# Fitting a minibinder to a GST N-terminal domain-containing protein

The site on this target, a GST N-terminal domain-containing protein from Euphyllophyta, mixes aromatic and aliphatic side chains with lysines and exposed backbone. A binder has to cover the greasy surface without leaving nearby charges and polar groups short of partners. Ours is a 72-residue minibinder that attempts this with two helices and the loop between them.

Target sequence: MAAAAGLASSAKETLPPALGSTSQPPPVFDGTTSLYICYFCPFAQRAWVTRNFKGLQDKIKLVAIDLQDKPAWYKEKVYPQGTVPSLEHNNEIVGESLDLIKYIDSNFDGPALLPGDAAKRQVADELIAYANAFTKALYSPLISHAEVSDEVVAALDKLEVALSKFNDGPFFLGQISLVDIAYVTILERVQIYYSHLRSYEITKGRPNLEKFIEEMNKIDAYTQTKNDPLFLLDLAKNHLKIA

Starting binder: MFKNIEELYEAMRDLFALFGYQVEPDDIEEQLLFLKALYRVATRGMPPEERREAWRNMDELVDEAIEEVRRR

This is the structural model for those sequences.
């Protein structure tokens, strides 16, 4: 399964430095394929993980943007919305993380991350469509300085139930898919935040969610993108006063 | 310094994205939470005691506004 990935997670790609307001732009729209990310952004992380999982490190170049000191040329010359992630491919730009991971899966070689099975595909579409509502439910109490709400519990319970839908593996569709990538980057942060700021373990009483997170943490393509929990916690506490 | 409301919105949208939260511009409650975050950025350079009091006062004002929105 993923035993070798656990050991390989210590050997990672050399990552480019983040580009800030004084950095010169890289060549843009020169025929190369470039994925614009921010190392701390879970939405950008979705596309980064997808790239890694499909083995596209040599085909899709990373360009890191410092969102706290964003270069003006990014919005002006690359992506008018100014957000990350975005993918420069075939001299066009594709954004929006959930659309972008589907784009990468369908337009590049590598292991398929969406099933052909109609029943699994319908569940995939439903769960991907739910990802933004899940994120909002989990973050609202953190931002508003509220305690764990019934909405948070219901959102987590919905994932716990969804993880029982298929019994051919521990992932949302049984086998690994884009659904897992869409949720794991969010779960990485909320697990840290709720544990440390609310004394609430999101996996307690949720054995399927616990197993899912455990198994994702054995996948090198994901673990190479993870952040230092203490850094994420400090960022949340010092910049948004999430307590 | 932000020169207009659009620059301010984009800066805060990017800041929230670092934490994994997408700010929706047409959600009044989200916009009130957004204002609280902007105030923290704007007052980061204040002396710690003044900053703590200012943040508490802003939090109370925003929380009351959110409760009023929810009562509708």
């Amino acid at each position: 399964m993923a035993a070798a990935a656990g050991l390989a997670s210590s050997a990672k790609e050399t990552l480019p430095p983040a580009l800030g307001s004084t950095s010169q732009p890289p060549p843009v729209f020169d025929g190369t394929t470039s994925l614009y990310i921010c190392y701390f952004c879970p939405f950008a992380q979705r596309a980064w993980v997808t790239r890694n999982f499909k083995g596209l490190q040599d085909k899709i170049k990373l360009v890191a943007i410092d969102l706290q000191d964003k270069p003006a040329w990014y919005k002006e010359k690359v992506y008018p919305q100014g957000t990350v992630p975005s993918l420069e491919h075939n001299n066009e730009i594709v954004g929006e993380s959930l659309d972008l991971i589907k784009y990468i899966d369908s337009n590049f070689d590598g292991p398929a991350l969406l099933p052909g099975d109609a029943a699994k595909r319908q569940v995939a579409d439903e769960l991907i469509a739910y990802a933004n509502a899940f994120t909002k439910a989990l973050y609202s109490p953190l931002i508003s300085h509220a305690e764990v709400s019934d909405e948070v519990v219901a959102a987590l319970d919905k994932l716990e139930v969804a993880l029982s839908k298929f019994n051919d593996g521990p992932f949302f569709l049984g086998q690994i898919s884009l659904v897992d990538i869409a949720y794991v980057t969010i779960l990485e942060r909320v697990q840290i935040y709720y544990s440390h700021l609310r004394s609430y373990e999101i996996t307690k009483g949720r054995p399927n969610l616990e197993k899912f997170i455990e198994e994702m943490n054995k996948i090198d393509a994901y673990t190479q993108t993870k952040n230092d929990p203490l850094f994420l916690l400090d960022l949340a506490k010092n910049h948004l006063k999430i307590a | 310094m932000f020169k207009n409301i659009e620059e301010l919105y984009e800066a805060m949208r990017d800041l929230f994205a670092l934490f994994g939260y997408q700010v929706e511009p047409d959600d009044i409650e989200e916009q009130l939470l957004f204002l609280k975050a902007l105030y923290r950025v704007a007052t980061r350079g204040m002396p710690p005691e003044e900053r703590r009091e200012a943040w508490r006062n802003m939090d109370e004002l925003v929380d009351e506004a959110i409760e009023e929105v929810r009562r509708r």

All structures here are computed, and whether binding rises or falls is a prediction that no experiment has checked.

At the outset, the binder's first helix lays Leu15, Phe16, Leu18 and Phe19 against the target, while its Glu6, Glu10 and Asp14 pair with the target's Lys75 and Lys70. The binder's loop and second helix reach toward the target's Lys136 and Ile143. A script chooses the swaps, and each variant is built on, and compared with, the best design so far.

## Variant 1: p.Leu18Pro/p.Glu24Gln

The swaps p.Leu18Pro/p.Glu24Gln are predicted to impair binding. In the starting binder, Leu18 rests against the target's Phe40, Leu67 and Gln68, while Glu24 only grazes the target's Lys136. The variant cannot be placed reliably, so there are no new contacts to read. Proline is the likelier culprit, since it shortens a hydrophobic side chain and removes a backbone NH within a helix. The starting design stays.

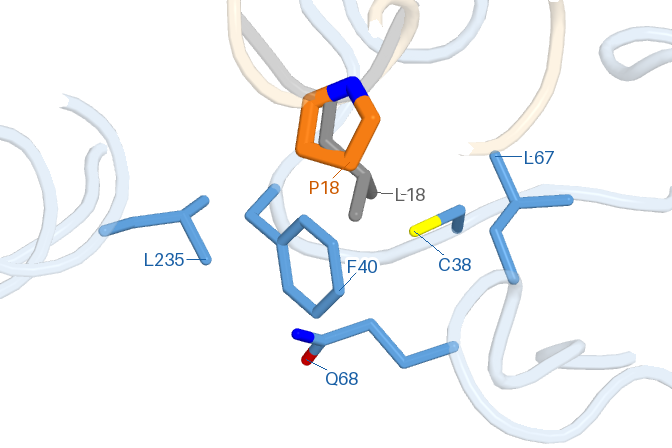
The p.Leu18Pro swap near the target's Phe40, Leu67 and Gln68, with the old side chain in gray, the new one in orange and target residues in blue. Each close-up shows one of several predicted models, with close polar atoms joined by dashes; some don't hold up in repeat predictions, and the text doesn't count them.

## Variant 2: p.Gln31Met/p.Phe34Tyr

With p.Gln31Met/p.Phe34Tyr, binding is predicted to improve. Neither original residue, both on the binder's second helix, holds a lasting contact with the target. Now Met31 leans on the target's Ile143, while Tyr34 lies against its Leu240 and Ile242 and hydrogen-bonds to the Leu240 backbone. Elsewhere, the binder's Leu38 meets the target's Lys241, and the backbone of binder Phe19 gains a hydrogen bond to target Tyr193.

Methionine offers a flexible nonpolar partner for isoleucine, and tyrosine adds a hydroxyl without giving up the ring. Either could account for the gain, and both are carried forward.

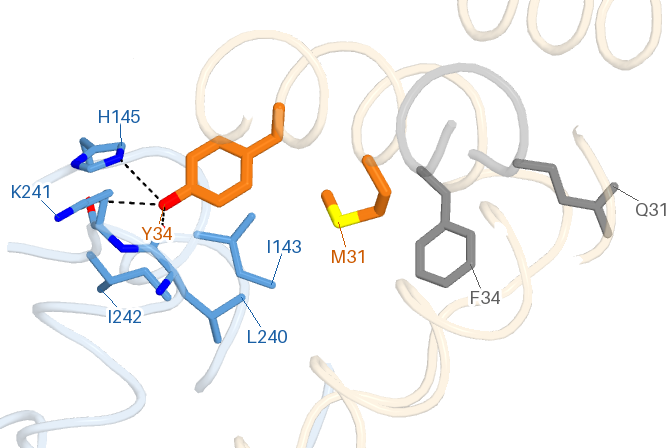
The p.Gln31Met/p.Phe34Tyr swaps beside the target's Ile143, Leu240 and Ile242, with the old binder laid onto the new pose.

## Variant 3: p.Leu15Ser/p.Ala42Arg

The pair p.Leu15Ser/p.Ala42Arg is expected to improve binding. On the binder's first helix, Leu15 lay against the target's Leu240; serine instead touches and hydrogen-bonds to the target's His239. On the second helix, Ala42 had no persistent partner, whereas arginine reaches His239 and hydrogen-bonds to the backbone of both Asn238 and His239.

A guanidinium group is a good donor for exposed carbonyls near the end of a target helix. The new polar contacts plausibly outweigh the lost leucine packing, though their shares cannot be separated. This becomes the best design so far.

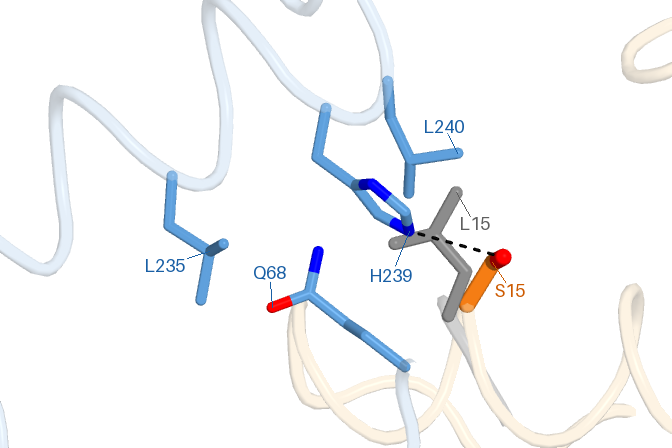
The p.Leu15Ser swap with the target's Gln68, Leu235, His239 and Leu240.

## Variant 4: p.Asp27Glu/p.Arg42Ala

Making p.Asp27Glu/p.Arg42Ala impairs predicted binding. Back at alanine, binder position 42 loses its hold on the target's Asn238 and His239. In the loop, Glu27 only brushes the target's Lys136, with which Asp27 formed a salt bridge. The binder's Asp26 loses its bridge to that lysine too, and its Phe19 slips off the target's Ile143 and Ile242.

The result fits a useful role for Arg42, although the loop changes may also contribute. Neither swap is kept.

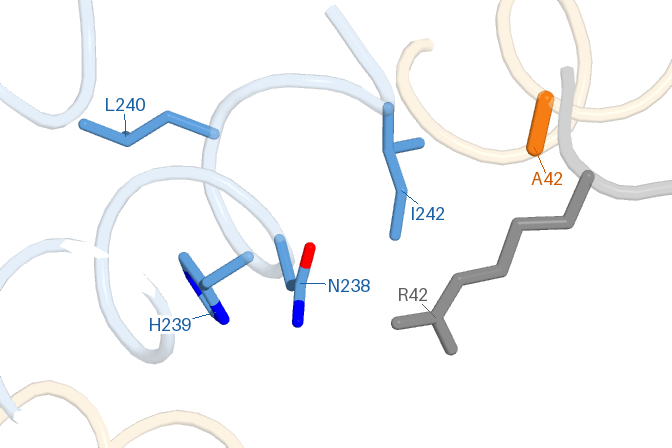
The p.Arg42Ala swap next to the target's Asn238, His239, Leu240 and Ile242.

## Variant 5: p.Tyr21Phe/p.Arg42Glu

For p.Tyr21Phe/p.Arg42Glu, the prediction is that binding is greatly impaired. In the binder's loop, Phe21 keeps the tyrosine's packing against the target's Lys136, Tyr139 and Ile143. Glu42 finds a salt bridge with the target's Lys241, but a carboxylate cannot donate the backbone hydrogen bonds that arginine made. Also gone are the links from binder Asp26 to target Lys136 and from binder Tyr34 to target His145.

I suspect position 42, where a new ion pair seems a poor trade for those hydrogen bonds, though the missing Tyr21 hydroxyl may matter too. Variant 3 remains the best design so far.

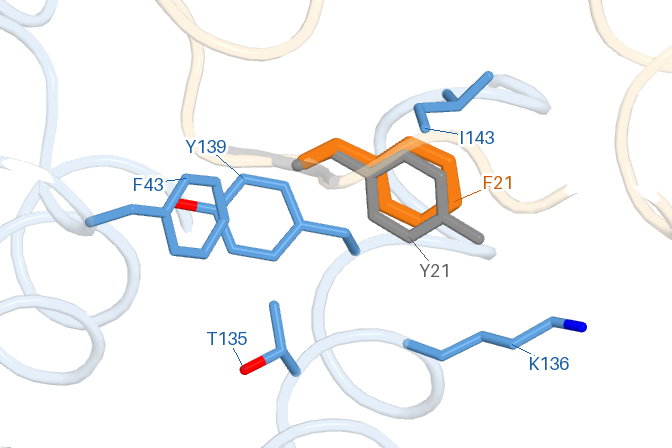
The p.Tyr21Phe swap among the target's Lys136, Tyr139 and Ile143.

## Variant 6: p.Ala17Lys/p.Gly20Ser

Introducing p.Ala17Lys/p.Gly20Ser is predicted to impair binding severely. The binder's Ala17 sits at the edge of contact with the target's Cys41, Pro42, Phe43 and Leu67, and Gly20, at the start of the loop, skims a surface that includes Phe43, Thr135 and Tyr139. No trustworthy arrangement emerges for the variant.

Light contact by a tiny residue can mean there is little room. Lysine may crowd this largely nonpolar spot, and serine may resist a turn that glycine takes easily. Both are discarded.

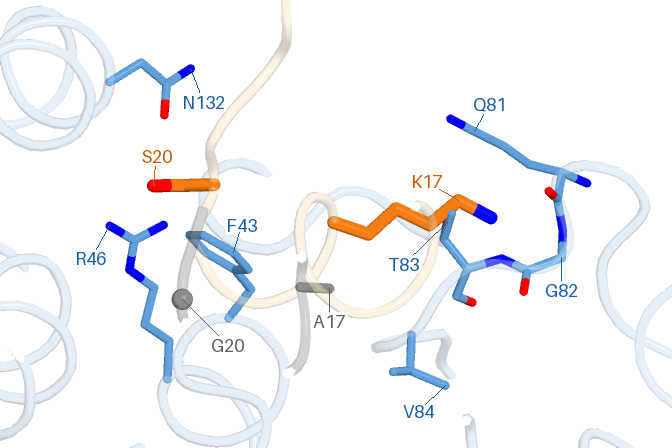
The p.Ala17Lys/p.Gly20Ser swaps near the target's Phe43, Arg46, Thr83 and Asn132, with the variant laid onto the earlier design's pose.

## Variant 7: p.Leu18Ser/p.Asp27Ser

After p.Leu18Ser/p.Asp27Ser, modelled binding is heavily impaired. The swaps remove the leucine that covers the target's Phe40, Leu67 and Gln68 and the aspartate that pairs with its Lys136, and the complex becomes too uncertain to interpret. Serine is probably too small and polar to stand in for Leu18. That agrees with variant 1, though neither changes the leucine alone. The variant is dropped.

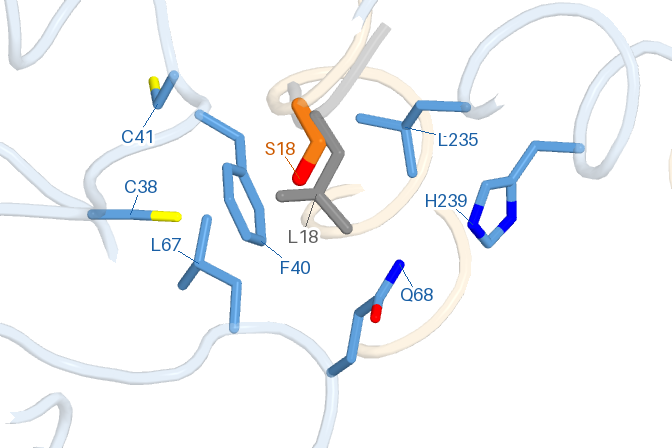
The p.Leu18Ser swap facing the target's Phe40, Leu67 and Gln68.

## Variant 8: p.Ser15Lys/p.Arg42Ser

The combination p.Ser15Lys/p.Arg42Ser is predicted to impair binding sharply. The binder's Lys15 trades serine's contacts with the target's His239 for a hydrogen bond to that residue's backbone and some packing against Leu240. Ser42 makes no lasting contact, presumably being too short, and binder Tyr34 again loses its hydrogen bond to target His145.

Lysine at 15 apparently cannot make up for the missing arginine, and may carry a cost of its own. Ser15 and Arg42 stay.

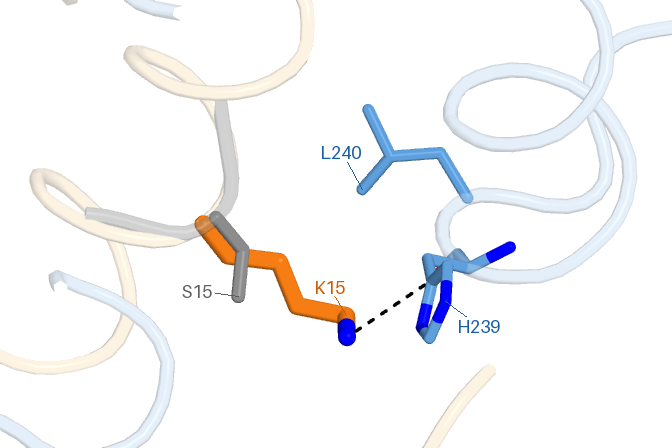
The p.Ser15Lys swap beside the target's His239 and Leu240.

## Variant 9: p.Tyr21Glu/p.Asp26Pro/p.Asp27Glu

Together, p.Tyr21Glu/p.Asp26Pro/p.Asp27Glu greatly impair computed binding. All lie in the binder's loop, where Tyr21 covered the target's Lys136, Tyr139 and Ile143 and both aspartates paired with Lys136. Where the variant sits is unclear. Glutamate is a poor substitute for a ring on that hydrophobic surface, and proline both removes a charge and constrains the backbone, so there are several plausible causes. None of the swaps goes forward.

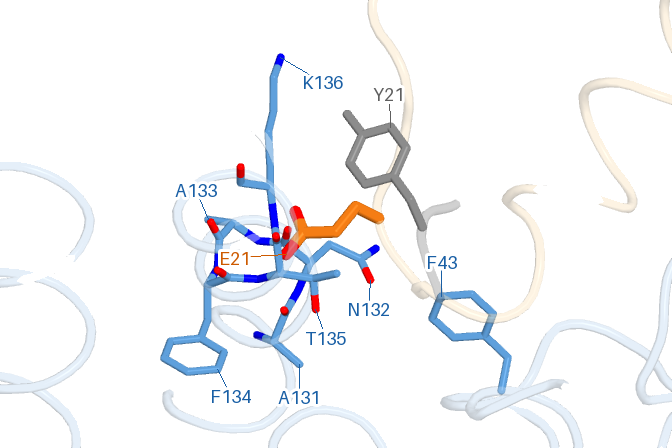
The p.Tyr21Glu swap near the target's Phe43, Thr135 and Lys136, with the variant laid onto the earlier design's pose.

## Variant 10: p.Glu6Phe/p.Phe19Tyr/p.Leu38Tyr

The set p.Glu6Phe/p.Phe19Tyr/p.Leu38Tyr is expected to impair binding substantially. Before the swaps, the binder's Phe19 nestles among the target's Tyr139, Leu142, Ile143, Tyr193, Ala236, Leu240 and Ile242. Binder Glu6 pairs with target Lys75, and binder Leu38 lies on target Leu240 and Lys241.

The variant yields no dependable model. A hydroxyl may be hard to accommodate in so hydrophobic a pocket, but the lost charge at 6 and the extra bulk at 38 are also candidates. Variant 3 is retained.

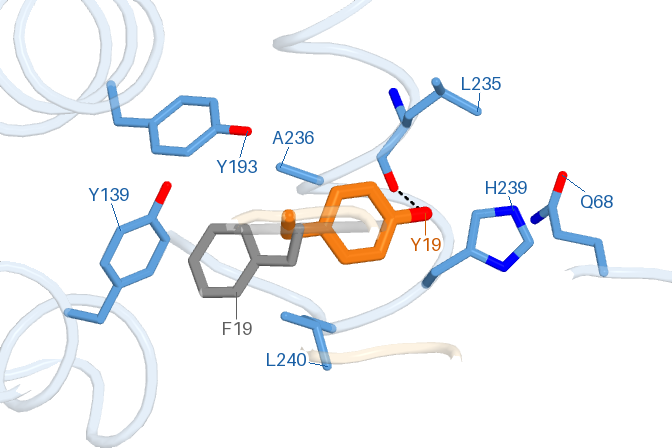
The p.Phe19Tyr swap amid the target's Tyr139, Tyr193, Ala236 and Leu240.

## Variant 11: p.Ile5Val/p.Glu24Gln/p.Ile28Ala

With p.Ile5Val/p.Glu24Gln/p.Ile28Ala, predicted binding improves. Binder positions 5 and 28, on the first and second helices, have no regular target contact before or after. Glu24 lightly touched the target's Asn132, and Gln24 does not keep even that. The salt bridge from binder Asp27 to target Lys136 also disappears.

The contacts do not explain the gain. The result does suggest that the Asp27 bridge is dispensable, and that proline was the trouble in variant 1, which also carried Gln24. All three swaps enter the best design so far.

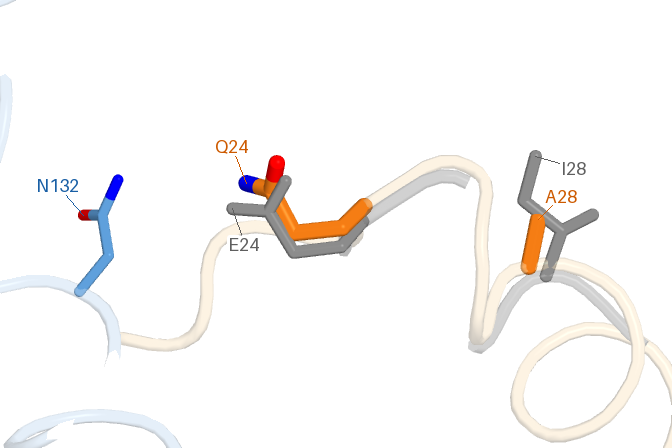
The p.Glu24Gln and p.Ile28Ala swaps, shown with the target's Asn132.

## Variant 12: p.Glu10Asp/p.Phe19Tyr/p.Leu38Phe

Under p.Glu10Asp/p.Phe19Tyr/p.Leu38Phe, binding is predicted to be strongly impaired. The binder's Glu10 had both lain against and paired with the target's Lys75, which a shorter aspartate may struggle to reach. Phe19 and Leu38 had the same partners as before variant 10, and again the binder's placement is unresolved.

Both variants combine Tyr19 with an aromatic residue at 38, so either change could be the shared problem. The swaps are set aside.

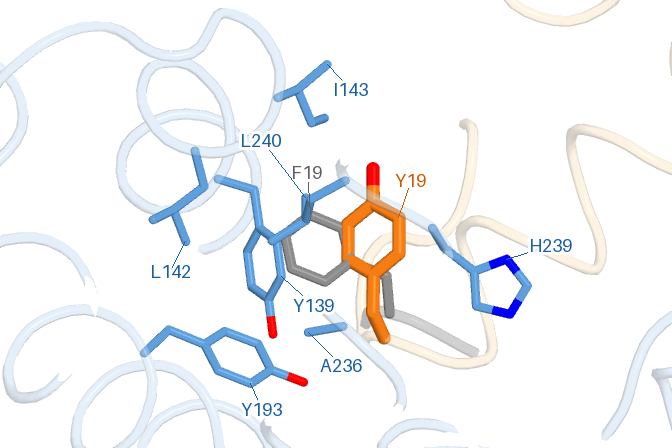
The p.Phe19Tyr swap surrounded by the target's Tyr139, Leu142, Ile143, Tyr193 and Leu240.

## Variant 13: p.Ala17Glu/p.Gln22Glu

The swaps p.Ala17Glu/p.Gln22Glu are predicted to impair binding markedly. The binder's Glu17 presses against the target's Cys41, Phe43 and Leu67, which alanine only skimmed. In the loop, Glu22 keeps glutamine's contact with Phe43 but brings a negative charge close to the target's Glu96. Binder Asp14 also loses its packing on target Leu67.

Closer contact need not help when it puts a carboxylate against nonpolar groups. That cost and repulsion from Glu96 are both reasonable explanations. Variant 11 stands.

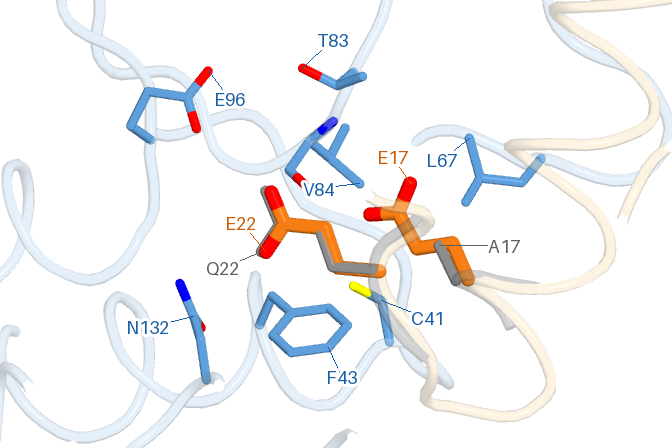
The p.Ala17Glu/p.Gln22Glu swaps with the target's Cys41, Phe43, Leu67 and Glu96.

## Variant 14: p.Glu6Pro/p.Asp14Asn

Applying p.Glu6Pro/p.Asp14Asn greatly impairs predicted binding. On the binder's first helix, Glu6 paired with the target's Lys75, while Asp14 paired with its Lys70 and touched Leu67. The variant has no well-defined position on the target. Asparagine keeps roughly the shape of aspartate without the charge, and proline is neutral too, so weaker attraction to the lysines is a likely factor. Proline may also disturb the helix. Neither swap is adopted.

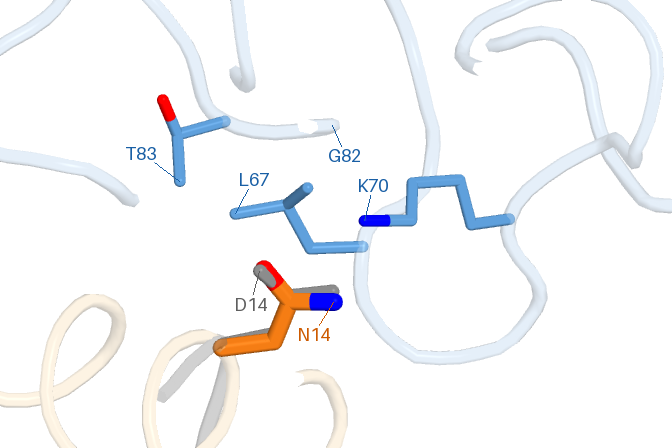
The p.Asp14Asn swap near the target's Leu67, Lys70, Gly82 and Thr83.

## Variant 15: p.Tyr21Glu/p.Gln22Glu

For p.Tyr21Glu/p.Gln22Glu, computed binding is severely impaired. The binder's Tyr21 had spread across the target's Thr135, Lys136, Tyr139 and Ile143, with Gln22 against Phe43. The new complex is too doubtful to supply contacts. As in variant 9, glutamate at 21 gives up the aromatic surface, and Glu22 may again approach the target's Glu96. Both swaps are left behind.

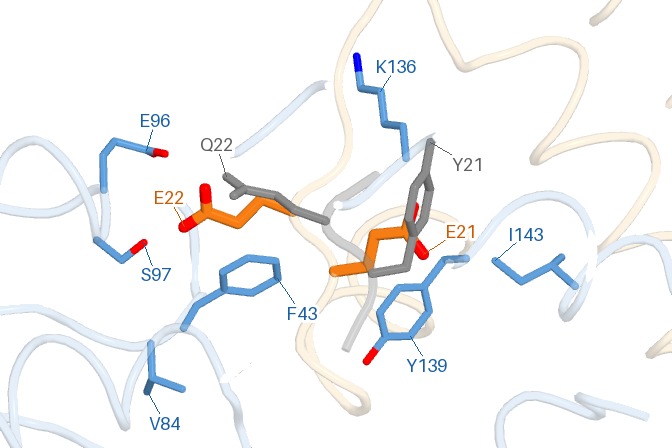
The p.Tyr21Glu/p.Gln22Glu swaps near the target's Phe43, Glu96, Lys136, Tyr139 and Ile143.

## The resulting design

The best design overall is variant 11, which differs from the start by p.Ile5Val/p.Leu15Ser/p.Glu24Gln/p.Ile28Ala/p.Gln31Met/p.Phe34Tyr/p.Ala42Arg. It is predicted to bind far better than the starting binder, and its interface is modelled with confidence.

Final binder: MFKNVEELYEAMRDSFALFGYQVQPDDAEEMLLYLKALYRVRTRGMPPEERREAWRNMDELVDEAIEEVRRR

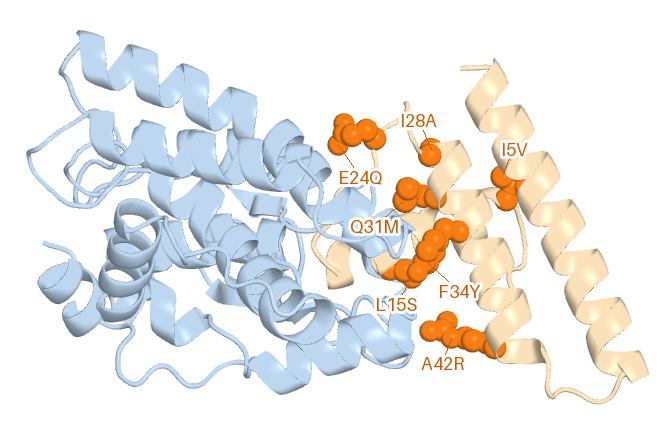
The whole final complex, with the target in pale blue, the binder in pale orange and the side chains that differ from the start as orange spheres.

## What this target wants

Every variant changes several residues, so preferences at single positions are inferences. The predictions favor a hydrophobic center: binder Leu18 against the target's Phe40 and Leu67, Phe19 in the pocket around its Tyr139 and Leu240, and Phe16 and the ring of Tyr21 on its Ile143. The second helix extends that surface with Met31, Tyr34 and Leu38.

At the edges, they favor matched polar groups. The binder's small Ser15 meets the target's His239, its Tyr34 hydroxyl reaches the Leu240 backbone, and its long Arg42 donates to the backbone of Asn238 and His239; every variant that replaces this arginine fares worse. Acidic residues at binder positions 6, 10 and 14 suit the target's Lys75 and Lys70, whereas the Asp27 bridge to Lys136 appears optional.

The predictions argue against enlarging the binder's Ala17 or Gly20, putting proline in its first helix, making position 18 small and polar, placing acids at 21 or 22, and combining tyrosine at 19 with an aromatic residue at 38.